# Replacements in a minibinder against a PTS ascorbate transporter subunit

The binder covers a helical stretch and a nearby loop on the PTS ascorbate transporter subunit IIB from Actinomycetota. This surface mixes hydrophobic side chains with polar and charged ones.

Target sequence: MRIVAVCGLGYGTSVILKNNIEKALRSLNVEGATVEAVGVAEARSLGILANIVVTTEELAPLLEGLTAKIVPIRHVIDIDEITKALAKALL

Starting minibinder, 67 residues: SRRMRYFAKADRIAERLFKENGISEDDRKEFKDLFFNFFDDIVDAISDEEVEIAVKAYFVEFIKYKQ

Predicted structure:
Amino acid sequence: MRIVAVCGLGYGTSVILKNNIEKALRSLNVEGATVEAVGVAEARSLGILANIVVTTEELAPLLEGLTAKIVPIRHVIDIDEITKALAKALL
Amino acid sequence: SRRMRYFAKADRIAERLFKENGISEDDRKEFKDLFFNFFDDIVDAISDEEVEIAVKAYFVEFIKYKQ
Repeated sequence: MRIVAVCGLGYGTSVILKNNIEKALRSLNVEGATVEAVGVAEARSLGILANIVVTTEELAPLLEGLTAKIVPIRHVIDIDEITKALAKALL
Repeated sequence: SRRMRYFAKADRIAERLFKENGISEDDRKEFKDLFFNFFDDIVDAISDEEVEIAVKAYFVEFIKYKQ
């Protein structure tokens, strides 16, 4: 399973989102998932190969047309929000 | 050690940001709990210059979250 994190911001924010997705996956007992943090341009290329794209509400419209499930979130530091959103997406 | 220097640097930057932005004592504690848990995961993979970037990026996201 491939998960792509898209924040469109600098180095620090993309690392924060990736780290919190990895923590969320562990709490959900998901194994075998890969998480890659990328910018919007790379997300369109890599999103063809991704199962799930986690992004912000601001960026989600820029990722329309991908086959991946788009998971918009409000706050990249909110582990509870991310965990709930991922749990729902994985159903 | 390098790890100890990076934690100390991050703490100094956080304290500066708290003073500059008038962060309450409760929020300072919450920030440090969240940030240093995150920082522990990445500290061995970043450069000295990236310490300040990480603290500032997390601080911006924390402020957005608290609003």

At the start, the binder's second and third helices meet target residues Tyr11, Gly12, Thr13, Val15, Ile16, Asn19 and Lys23 in the helical stretch, and His75 through Asp78 in the loop. All structures and changes in binding here come from computation, not measurement.

## Trial 1: p.Asn37Lys

When you put p.Asn37Lys into the binder, predicted affinity for the target falls. Asn37, in helix 2, only grazes target Lys23, and lysine does the same. Bringing two positive charges close together may account for the loss.

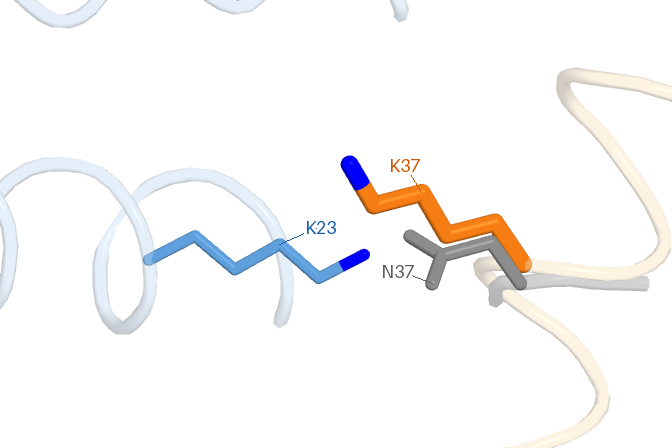
The p.Asn37Lys replacement, with the old side chain in gray, the new one in orange and target Lys23 in blue. Each close-up shows one of several predicted models, with close polar atoms joined by dashes; a bond that most other predictions lack is treated as absent in the text.

## Trial 2: p.Tyr58Leu

Carrying p.Tyr58Leu, the binder is predicted to bind far worse than the starting design. Tyr58, in helix 3, rests against target Ile16 and Ile77, while the leucine variant cannot be placed reliably. Leucine may be too small to span both isoleucines.

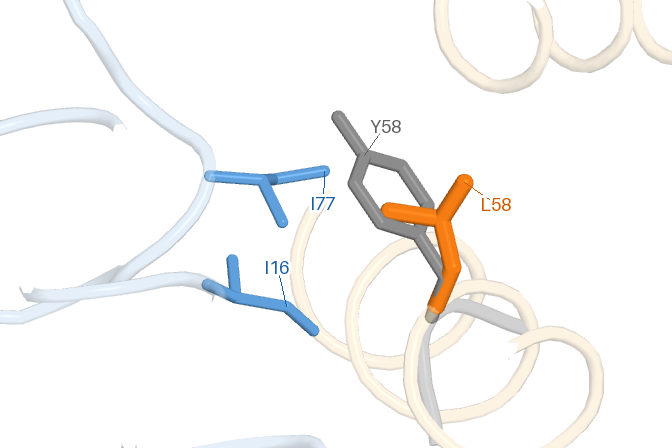
The p.Tyr58Leu variant laid onto the earlier pose, with target Ile16 and Ile77.

## Trial 3: p.Glu61Thr

As a variant of the starting design, p.Glu61Thr is a much weaker predicted binder. Glu61, in helix 3, lies against target Thr13 and Val76. With threonine, which is shorter, uncharged and less suited to helices, the binding arrangement becomes uncertain.

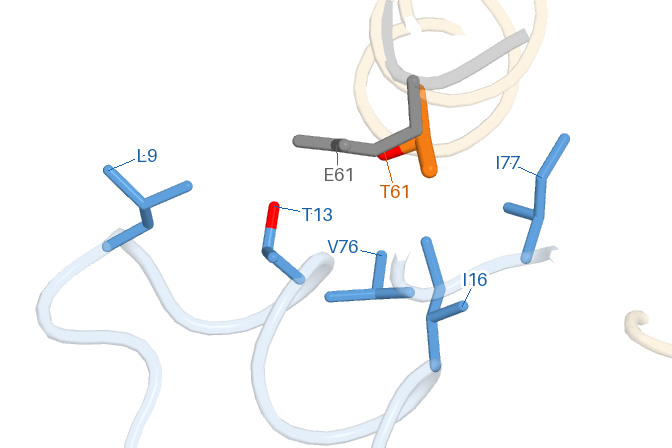
The p.Glu61Thr variant on the earlier pose, with target residues including Thr13 and Val76.

## Trial 4: p.Phe36Glu

With p.Phe36Glu in the binder, computed affinity falls sharply. Phe36, in helix 2, has no lasting contact with the target, yet the variant finds no dependable position. The ring may support the binder's own fold, a job that charged glutamate would do poorly.

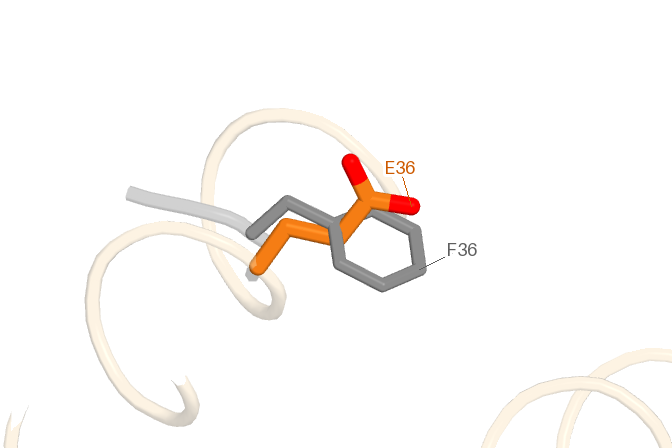
The p.Phe36Glu site, with no target residue close enough to draw.

## Trial 5: p.Asn37Asp

Carrying p.Asn37Asp, the binder is predicted to bind better than the starting design. Where asparagine only brushes target Lys23, aspartate forms a salt bridge. The two are nearly the same size, so the negative charge probably supplies the gain. Asp37 is carried forward.

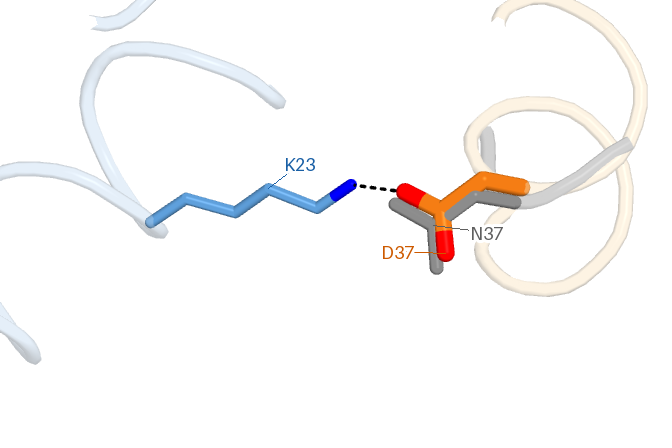
The p.Asn37Asp replacement beside target Lys23.

## Trial 6: p.Glu61Gln

As a variant of the best design so far, p.Glu61Gln is expected to be a far weaker binder. Glutamine keeps the packing against target Thr13 and Val76, and binder Lys64 gains a salt bridge to target Glu58. These contacts do not explain the loss, though glutamate's charge may matter.

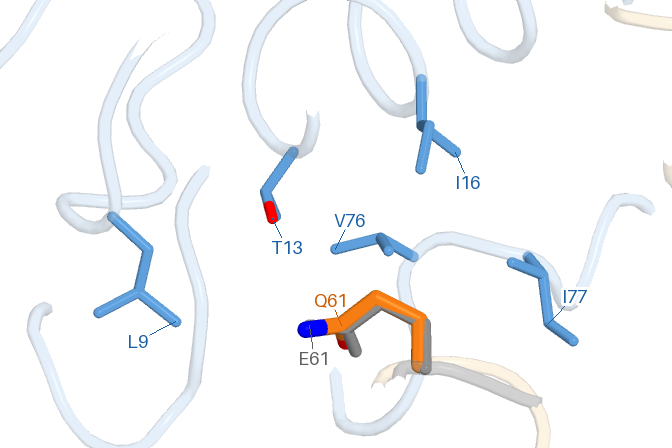
The p.Glu61Gln replacement among target Leu9, Thr13, Ile16, Val76 and Ile77.

## Trial 7: p.Glu61Ala

Putting p.Glu61Ala into the binder lowers predicted affinity. Alanine gives up target Thr13 and only skims Val76 and Ile77. Binder Glu50 loses its packing against target Tyr11, while binder Lys64 again pairs with target Glu58. Lost packing may contribute, but it cannot explain why alanine costs less than glutamine.

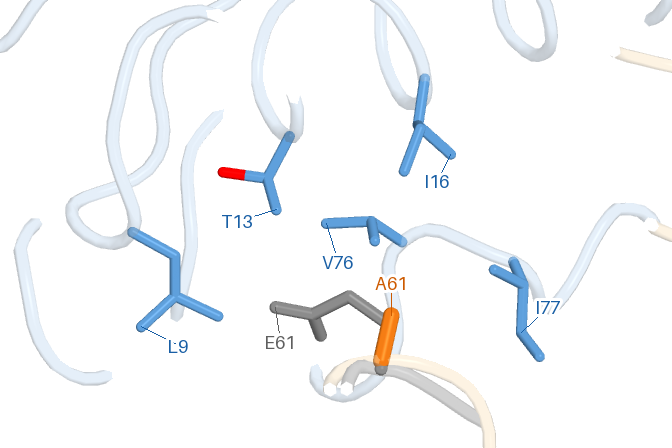
The p.Glu61Ala replacement, with target residues including Thr13, Val76 and Ile77.

## Trial 8: p.Phe62Asn

With p.Phe62Asn, the modelled binder binds far worse than the best design so far. Phe62, in helix 3, leans on target Ile77, and the variant yields no trustworthy complex. A small polar amide is probably a poor substitute for the ring against this hydrophobic partner.

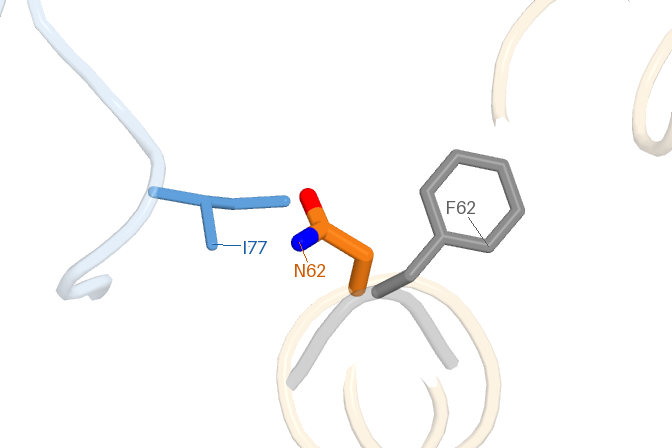
The p.Phe62Asn variant laid onto the earlier pose, with target Ile77.

## Trial 9: p.Glu50Gln

The p.Glu50Gln variant is a much weaker predicted binder than the best design so far. Glu50, in helix 3, sits against target Tyr11, but with glutamine the binder's placement is unresolved. Their similar shapes suggest that the carboxylate itself matters.

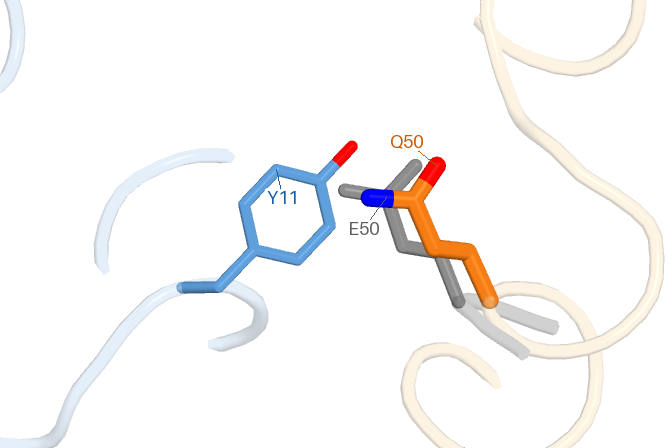
The p.Glu50Gln replacement beside target Tyr11.

## Trial 10: p.Ile46Trp

When you put p.Ile46Trp into the binder, computed affinity drops. This loop position makes only glancing contact with target Tyr11, before and after. The large ring apparently adds bulk without useful packing, although the contacts leave the loss unexplained.

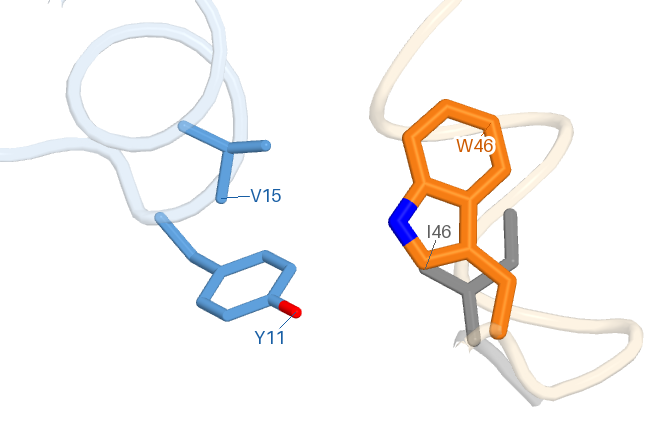
The p.Ile46Trp replacement with target Tyr11 and Val15.

## Trial 11: p.Tyr65His

Carrying p.Tyr65His, the binder is expected to bind far worse than the best design so far. Tyr65, in helix 3, covers His75, Ile77 and Asp78 of the target loop, whereas the variant has no reliable fit. Histidine's smaller, more polar ring may cover this patch poorly.

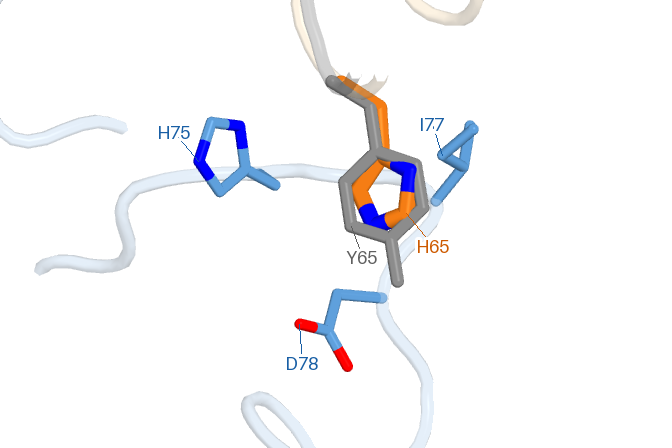
The p.Tyr65His replacement with target His75, Ile77 and Asp78.

## Trial 12: p.Tyr65Val

As a variant of the best design so far, p.Tyr65Val is a far weaker computed binder. Tyrosine's packing against the target loop gives way to an uncertain arrangement. Taken with histidine, this suggests that neither a small ring nor hydrophobicity alone replaces tyrosine's reach.

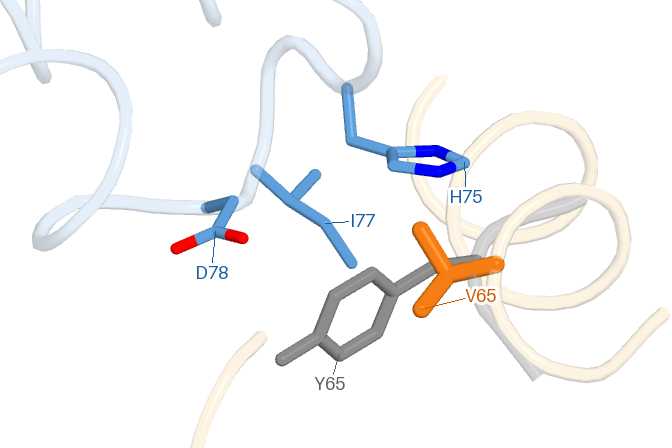
The p.Tyr65Val variant on the earlier pose, with target His75, Ile77 and Asp78.

## Trial 13: p.Asp41Ser

Introducing p.Asp41Ser makes predicted affinity fall steeply. Asp41, in helix 2, packs against and hydrogen-bonds to target Asn19 and forms a salt bridge with target Lys23. The variant cannot be positioned with confidence, plausibly because short, neutral serine cannot serve both partners.

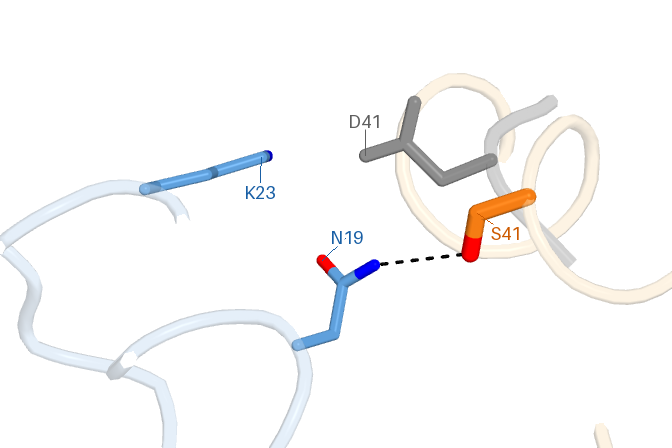
The p.Asp41Ser replacement with target Asn19 and Lys23.

## Trial 14: p.Val60Lys

Carrying p.Val60Lys, the binder is predicted to bind much worse than the best design so far. Neither residue at this helix 3 position holds a target contact, but binder Glu50 loses its packing against target Tyr11. The effect may be indirect, through how the helix sits.

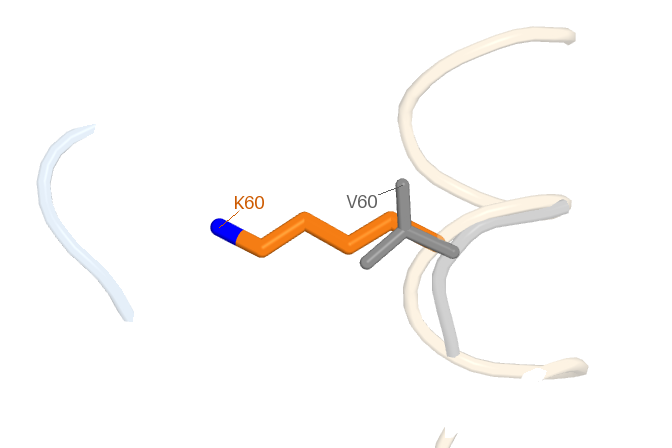
The p.Val60Lys site, with no target residue near enough to show.

## Trial 15: p.Asp37Leu

The p.Asp37Leu variant is a far weaker modelled binder than the best design so far. Leucine cannot keep aspartate's salt bridge to target Lys23, and no dependable complex emerges. Of the four residues seen here, only the favored aspartate complements that lysine's charge.

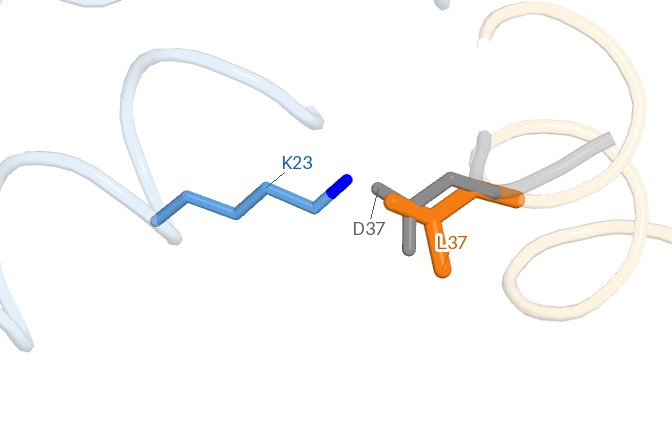
The p.Asp37Leu replacement beside target Lys23.

## Trial 16: p.Phe62Ile

When p.Phe62Ile goes into the binder, expected affinity falls sharply. Phenylalanine lies against target Ile77, while the isoleucine variant's placement is in doubt. Since polar and branched hydrophobic replacements both fare badly, the ring's size or shape probably matters.

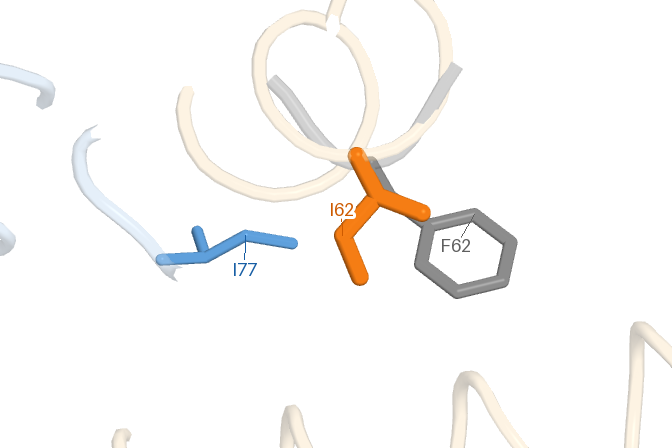
The p.Phe62Ile variant laid onto the earlier pose, with target Ile77.

## Trial 17: p.Asp48Ser

With p.Asp48Ser, the binder is computed to bind better than the best design so far. Neither side chain at this helix 3 position steadily touches the target, so contacts do not explain the gain. Removing a charge from an acidic stretch might ease repulsion within the binder. Ser48 is carried forward with Asp37.

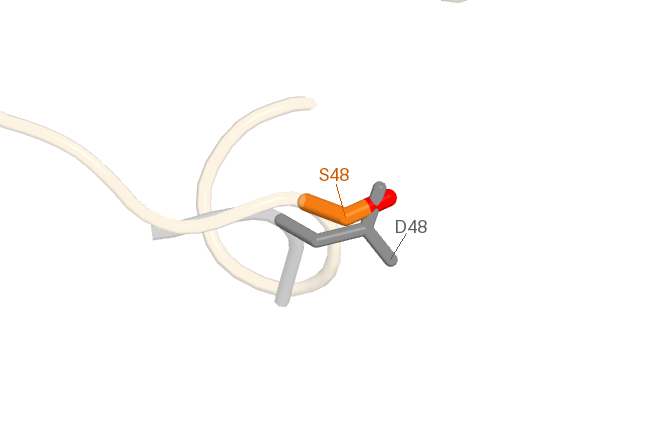
The p.Asp48Ser site, with no target residue close enough to draw.

## Trial 18: p.Ala54His

As a variant of the best design so far, p.Ala54His is a stronger predicted binder. Ala54, in helix 3, makes no lasting target contact, whereas histidine reaches target Tyr11 and Val15. Binder Glu50 also gains a hydrogen bond to that tyrosine. The ring plausibly fills unused space and helps align this pair. His54 is kept.

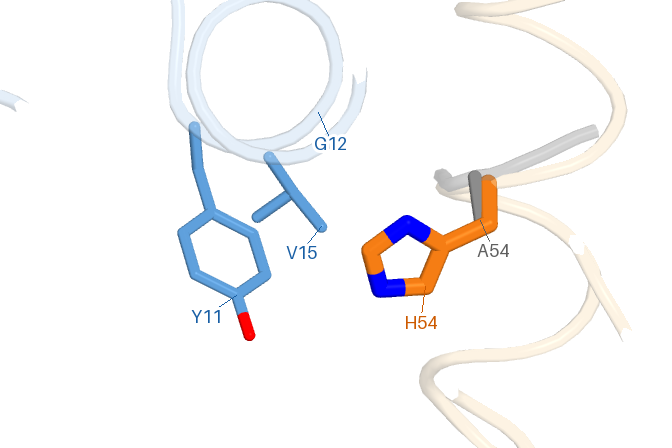
The p.Ala54His replacement with target Tyr11, Gly12 and Val15.

## Trial 19: p.Ile63Leu

When you put p.Ile63Leu into the binder, predicted affinity holds about level. Neither residue at this helix 3 position engages the target consistently, and their similar size and hydrophobicity probably make the exchange tolerable. Ile63 stays.

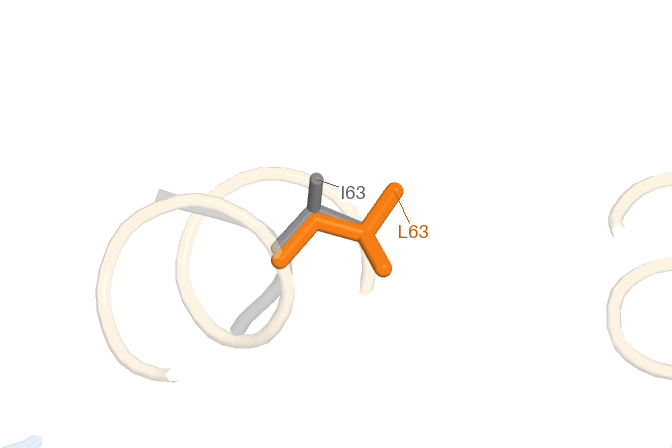
The p.Ile63Leu site, with no target residue near enough to show.

## The final design and what the target wants

The best design overall carries p.Asn37Asp/p.Asp48Ser/p.Ala54His and is predicted to bind far better than the start, with a confidently modelled interface.

Final sequence: SRRMRYFAKADRIAERLFKENGISEDDRKEFKDLFFDFFDDIVDAISSEEVEIHVKAYFVEFIKYKQ

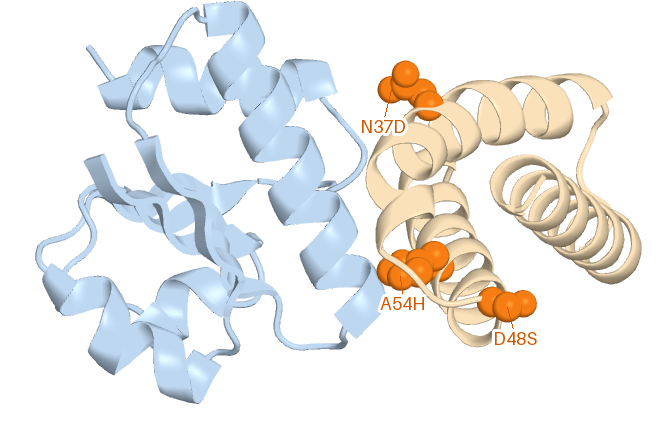
The whole final complex, with the target in pale blue, the binder in pale orange and side chains that differ from the start as orange spheres.

The predictions favor large aromatic side chains around target Ile77. Binder Tyr58, Phe62 and Tyr65 all meet it, and every smaller replacement tried at these positions is very costly. Binder Phe38 covers target Val15, Ile16 and Asn19, and binder Ala57 lies against target Gly12, though neither position is tested.

They also favor acidic side chains at particular sites. Binder Asp37 and Asp41 both pair with target Lys23, and Asp41 also hydrogen-bonds to target Asn19. In the final model, binder Glu50 and Glu61 hydrogen-bond to target Tyr11 and Thr13 respectively, and even glutamine is a poor substitute for either. At binder position 54, histidine is preferred to alanine, adding packing against target Tyr11 and Val15.

Away from direct contact, the predictions prefer serine to aspartate at binder position 48. They argue against lysine or leucine at 37, tryptophan at 46, and the charged replacements tried at hydrophobic Phe36 and Val60, where a lack of steady target contact does not make a position free to change.